# Mutations at the interface of a minibinder with an ARF-like 2-binding protein

The target was an ARF-like 2-binding protein from Strigomonadinae, and the sequence used may represent one domain of it.

Target sequence: MDTEEGDFEIQGNPGTADDERFDSIVGTIEDFMIQFDLNGAINTLPGFSSVTNDHEKHTIFTNFLANVETELDNYVISRCSGFSTLAEVGELLEARKDEITDEVWEFLSDGCLDYVTFAEQWEKINP

Starting binder, 83 residues: SEEYFKRLVREFKELQAEAKEKMEESDLSPQERRAFKLALREAARYFMIAMFEYYREGGATREAEELLEEGIKILKKILKKLQ

The site was largely helical. It combined acidic target residues, including D23, E30, D31, E99 and E103, with nonpolar ones such as M33, I34, L38 and V104. The binder presented mainly its second helix, with further contacts from the first and third. All structures and binding outcomes described here were computed, and none was measured. Each mutant was made from, and compared with, the best design up to that point, called the current lead.

## The second helix and the target's acidic surface

The mutant combining F to I at position 36 with R to K at position 41 was predicted to be severely damaging. In the binder's second helix, I36 kept the contact that F36 had made with target F8. R41 had formed a salt bridge with target D23 and lain against E30, whereas K41 only grazed E30 and E99. Lysine retains the charge but lacks arginine's reach and broad hydrogen-bonding group, a plausible cause, although the two mutations were not separated.

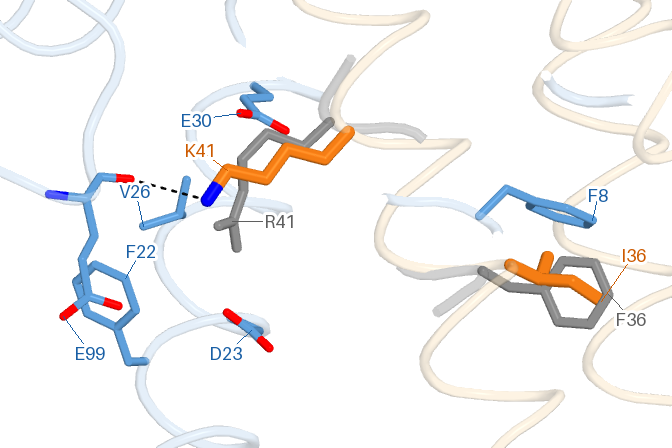
F to I at position 36 and R to K at position 41 near target F8, D23, E30 and E99, with old side chains gray, new ones orange and target residues blue. Dashes in these pictures mark polar contacts in a single prediction; the discussion ignores those that don't recur across predictions.

## Around target I34 and F8

With K to Q at position 13, in the first helix, the modelled interaction got stronger. The lysine had simply rested against target I34. Glutamine kept that contact, extended it to Q35 and added hydrogen bonds involving the backbone at I34 and Q35. Its neutral amide, which can both donate and accept hydrogen bonds, seemed well suited to this spot. The mutant became the current lead.

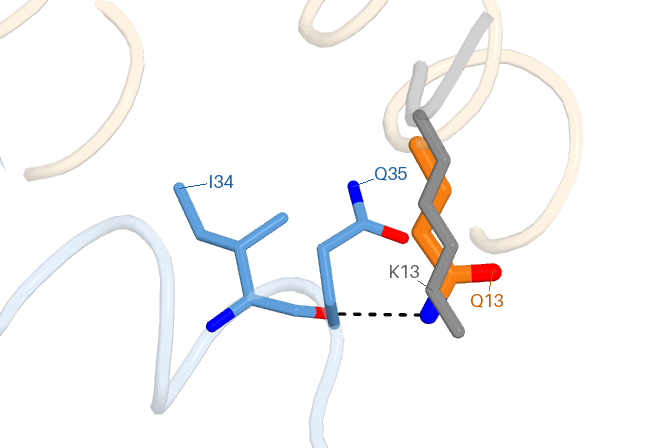
K to Q at position 13, beside target I34 and Q35.

Changing F to Y at position 47, in the second helix, was predicted to be tolerated, with no real gain. Both rings lay against target I34, and the tyrosine also formed a hydrogen bond to its backbone. That bond may only have repaid the cost of taking a hydroxyl out of water. The lead kept F47.

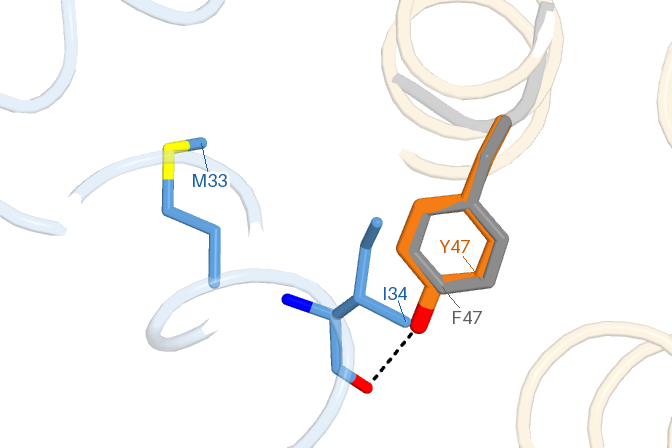
F to Y at position 47, with target M33 and I34.

The predicted effect of I to V at position 78 was neutral. Isoleucine in the third helix had made nonpolar contact with target F8, which the shorter valine scarcely reached, while binder K81 gained a hydrogen bond to the F8 backbone. Close packing here appeared dispensable or easily offset, and the lead was unchanged.

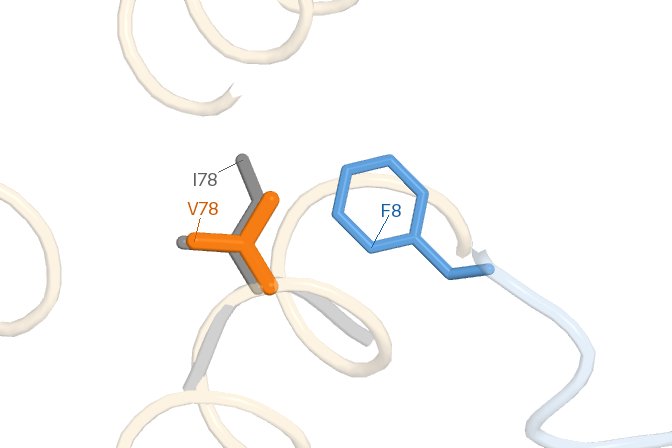
I to V at position 78, near target F8.

## The first and third helices

Together, Q to R at position 16 and K to E at position 77 were predicted to improve binding. Q16 had hydrogen-bonded to target D31 and touched I34. R16 stayed against I34, formed salt bridges with E30 and D31, and hydrogen-bonded to the G27 backbone. At position 77, a salt bridge to target E4 gave way to faint contact with D7 and F8. A long cation beside neighboring carboxylates offered the likelier explanation, but neither mutation was tested alone. Both were carried forward.

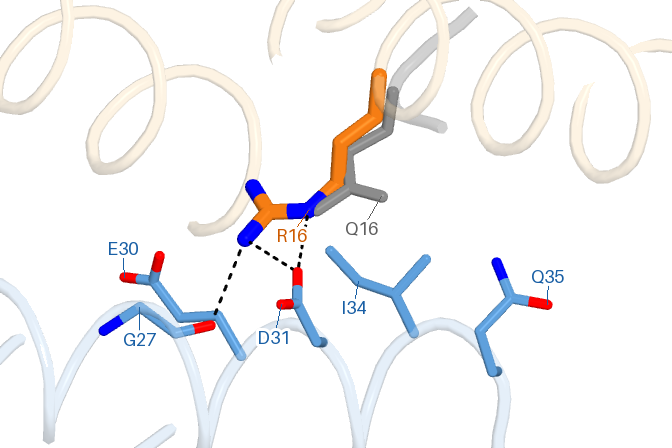
Q to R at position 16, among target G27, E30, D31 and I34.

## Along the second helix

Changing Q to G at position 31 left the modelled interaction about as strong as before. Glutamine near the start of the second helix had leaned on target P14, whereas glycine only brushed the stretch from Q11 to P14. Binder R34 picked up a salt bridge to target D19, and R16 lost its bond to target G27. The glutamine seemed to contribute little, but it stayed in the lead.

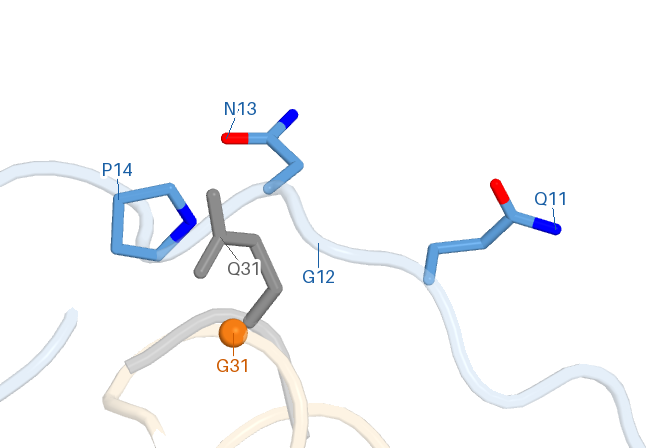
Q to G at position 31, alongside target Q11, G12, N13 and P14.

The pairing of E to A at position 42 with F to N at position 52 was also predicted to be tolerated. Neither residue at position 42 engaged the target steadily. F52 had rested on target E103, which the smaller asparagine hardly touched. New salt bridges from binder R34 to target E99 and from binder R45 to target E103 may have compensated. Neither mutation was retained.

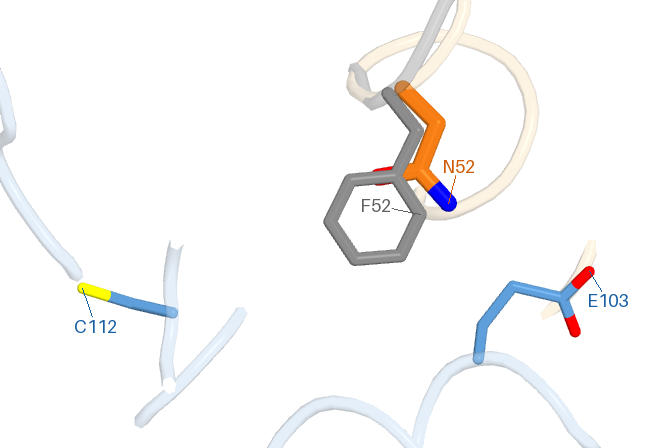
F to N at position 52, with target E103 and C112.

A mutant carrying Q to V at position 31 and F to G at position 47 was expected to be a much weaker binder. V31 largely gave up the contact with target P14, and G47 left target I34 without its aromatic partner. Binder Q13 and R16 also lost their hydrogen bonds to the target backbone. Because position 31 had tolerated glycine, loss of the ring was the likelier cause, perhaps compounded by glycine's poor helix propensity, though valine was not tested alone.

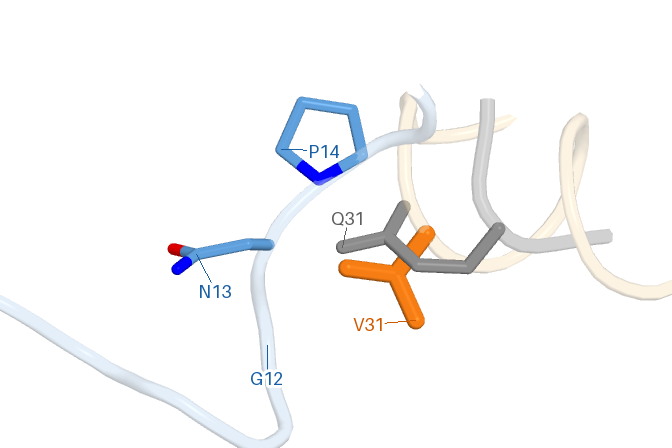
Q to V at position 31, near target G12, N13 and P14.

Introducing P to K at position 30 with E to I at position 32 had no clear predicted effect. Proline had been only marginally in contact with target P14, while lysine formed a salt bridge with E20. I32 mostly lost the contact that E32 had made with target I10. An exposed ion pair at the rim may be worth little, or the changes may have cancelled. The lead stood.

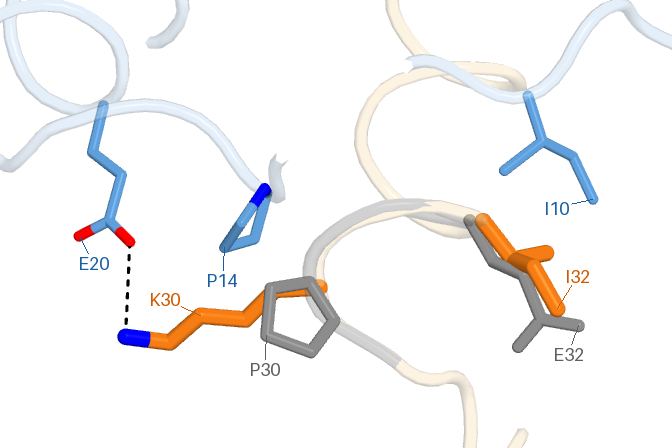
P to K at position 30 and E to I at position 32, with target I10, P14 and E20.

The combination of R to I at position 41 and I to D at position 49 was predicted to impair binding severely. No reliable bound arrangement emerged, so new contacts could not be assigned. In the lead, R41 had paired with target D23 and lain along V26, while I49 had rested against target E103. Isoleucine cannot form that salt bridge, and aspartate would bring negative charge close to E103, so either mutation could have been responsible.

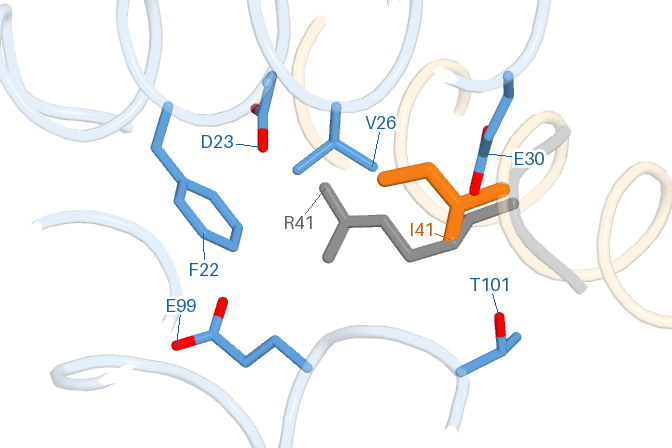
R to I at position 41, with target D23, V26, E30 and E99.

For R to Y at position 45, the predicted effect was negative. Arginine had lain against target T101. Tyrosine touched both T101 and E103, and binder R41 gained a salt bridge to target E30, so the contacts alone did not explain the decline. Removing a positive charge near acidic E103 was one possible reason, and R45 was kept.

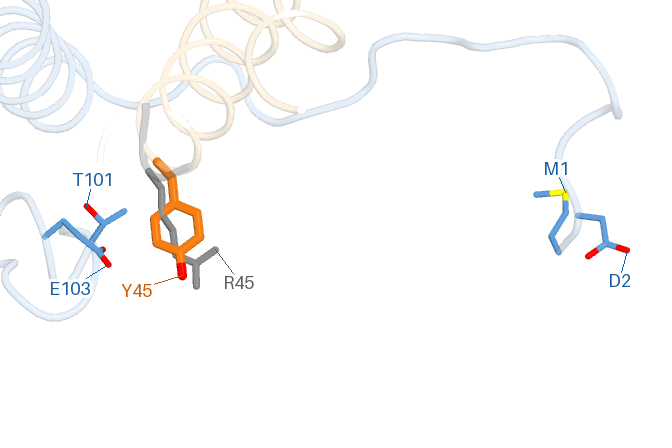
R to Y at position 45, beside target T101 and E103.

## The rim of the interface

The mutant with P to S at position 30 and K to T at position 81 was expected to be a stronger binder. P30 had just grazed target P14, and K81 had lain against target F8 and I10, but neither replacement made steady contact with the target. Elsewhere, binder R34 gained a salt bridge to target E99, binder K37 met target D23, and binder R41 reached target T101. The benefit may therefore have been indirect, through reseating of the second helix, and could not be assigned to either mutation. Both entered the current lead.

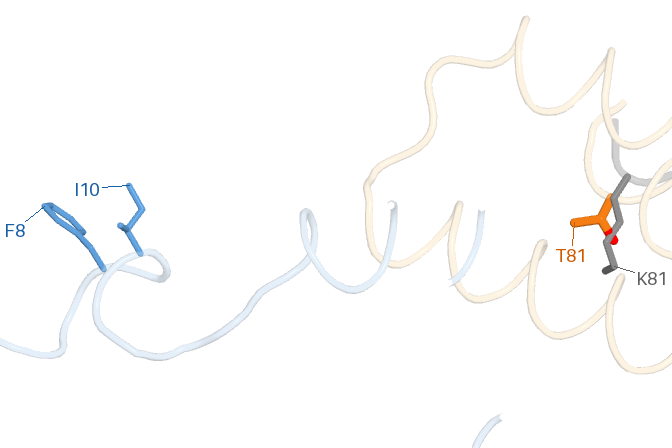
K to T at position 81, near target F8 and I10.

## The central contact and the loop after the second helix

Changing A to Y at position 44 made the modelled interaction far weaker. Alanine had sat against target E30, and tyrosine reached M33, I34 and V104 as well. However, binder M48 lost contact with target E30 and V104, and binder R41 with target T101. The large ring appeared to crowd its neighbors out of a closely fitted region, and it was not adopted.

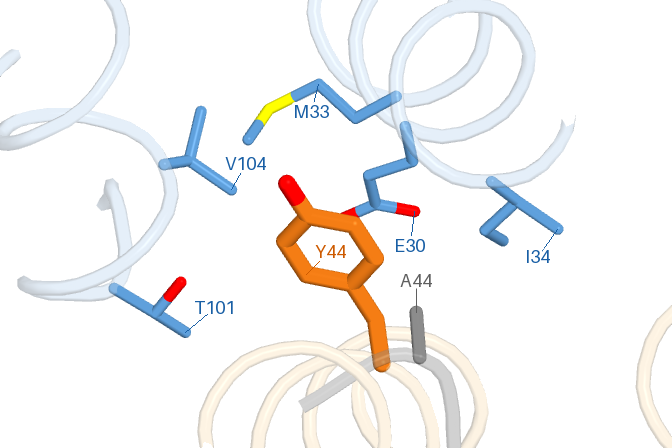
A to Y at position 44, among target E30, M33, I34 and V104.

The loop mutation G to A at position 58 was predicted to make little difference. Glycine had formed a backbone hydrogen bond with target K124, whereas alanine only skimmed Q121 and K124. That bond thus seemed to add little, and the lead was unchanged.

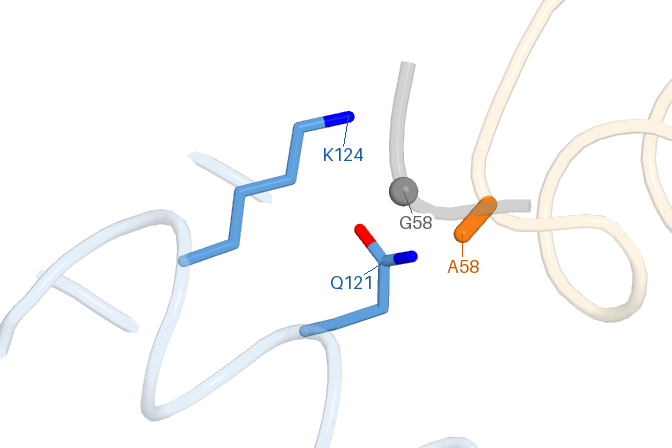
G to A at position 58, near target Q121 and K124.

A much larger substitution, G to W at position 58, was likewise predicted to be tolerated. Tryptophan replaced the backbone hydrogen bond with contacts to target E120 and K124, while binder R45 lost its salt bridge to target E103. This edge apparently had room for bulk, but its charged surface offered little reward for a ring. Glycine was retained.

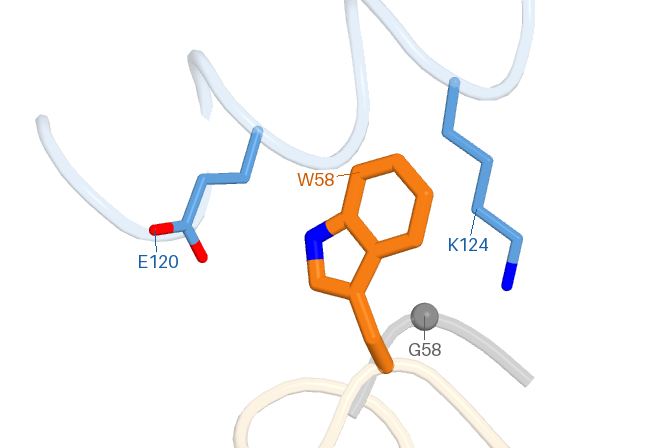
G to W at position 58, against target E120 and K124.

## The second helix facing target E30 and I34

Combining S to I at position 30 with F to L at position 47 was predicted to be highly damaging. Position 30 still had no steady target contact, and leucine touched target I34 as phenylalanine had, so the contacts gave no clear explanation. Leucine may have covered I34 less well than a flat ring, consistent with the tyrosine and glycine mutants, but an indirect effect of binder I30 could not be excluded.

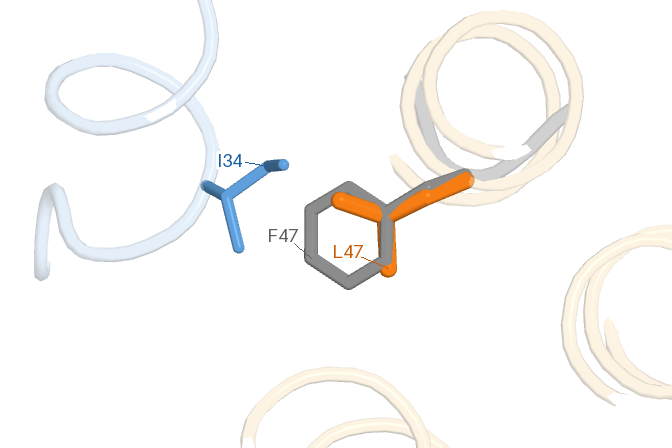
F to L at position 47, beside target I34.

The predicted effect of S to D at position 30 together with A to L at position 44 was strongly negative, and the complex could not be modelled with confidence. In the lead, S30 had stayed largely clear of the target and A44 had fitted against target E30. Crowding by leucine would agree with the tyrosine result at position 44, although aspartate also added negative charge opposite an acidic target. Neither mutation was kept.

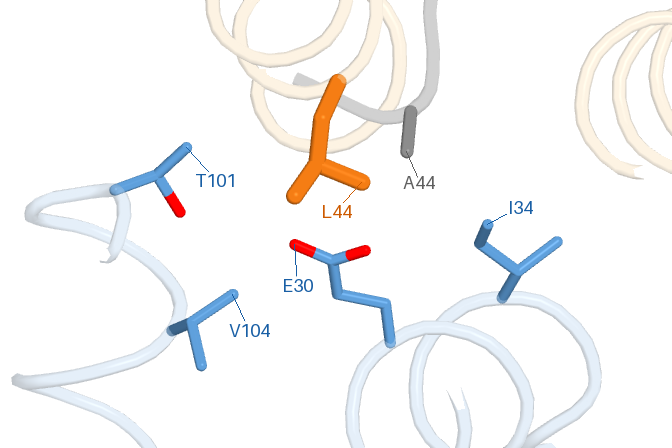
A to L at position 44, with target E30, I34, T101 and V104.

## The resulting complex

The best design overall carried K to Q at position 13, Q to R at position 16, P to S at position 30, K to E at position 77 and K to T at position 81. It was expected to be a far stronger binder than the starting design, and its interface was modelled with confidence.

Final sequence: SEEYFKRLVREFQELRAEAKEKMEESDLSSQERRAFKLALREAARYFMIAMFEYYREGGATREAEELLEEGIKILKEILKTLQ

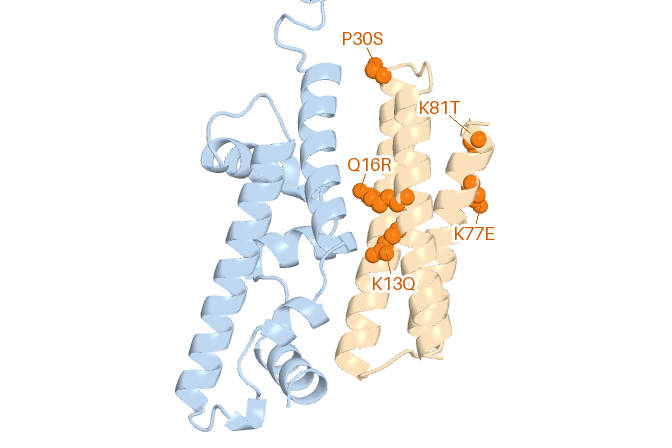
The whole final complex, with the target pale blue, the binder pale orange and side chains that differ from the start shown as orange spheres.

The predictions favored a binder that met the target's acidic surface with long, positively charged side chains. Binder R16 paired with target E30 and D31, K20 with D31, R34 with D23 and E99, R41 with D23, and R45 with E103. Every mutant that replaced R41 or R45 was predicted to bind more weakly, although R41 was never changed alone.

Around target I34, the predictions favored glutamine at binder position 13 to hydrogen-bond with the backbone, and an aromatic ring, phenylalanine or tyrosine, at position 47. A small residue at position 44 appeared to leave room for binder M48 against target E30, M33, E103 and V104. Binder F12, I49 and Y55 also contributed contacts, but these and M48 were not individually tested. Positions 31, 42, 52, 58 and 78 accepted substitutions with little predicted change.

The changes to avoid, on these predictions, were bulk at position 44, loss of arginine at position 41 or 45 and, less certainly, loss of the ring at position 47 or an acid at position 49. Additional contacts did not by themselves make a stronger predicted binder, particularly when they displaced those of neighboring residues.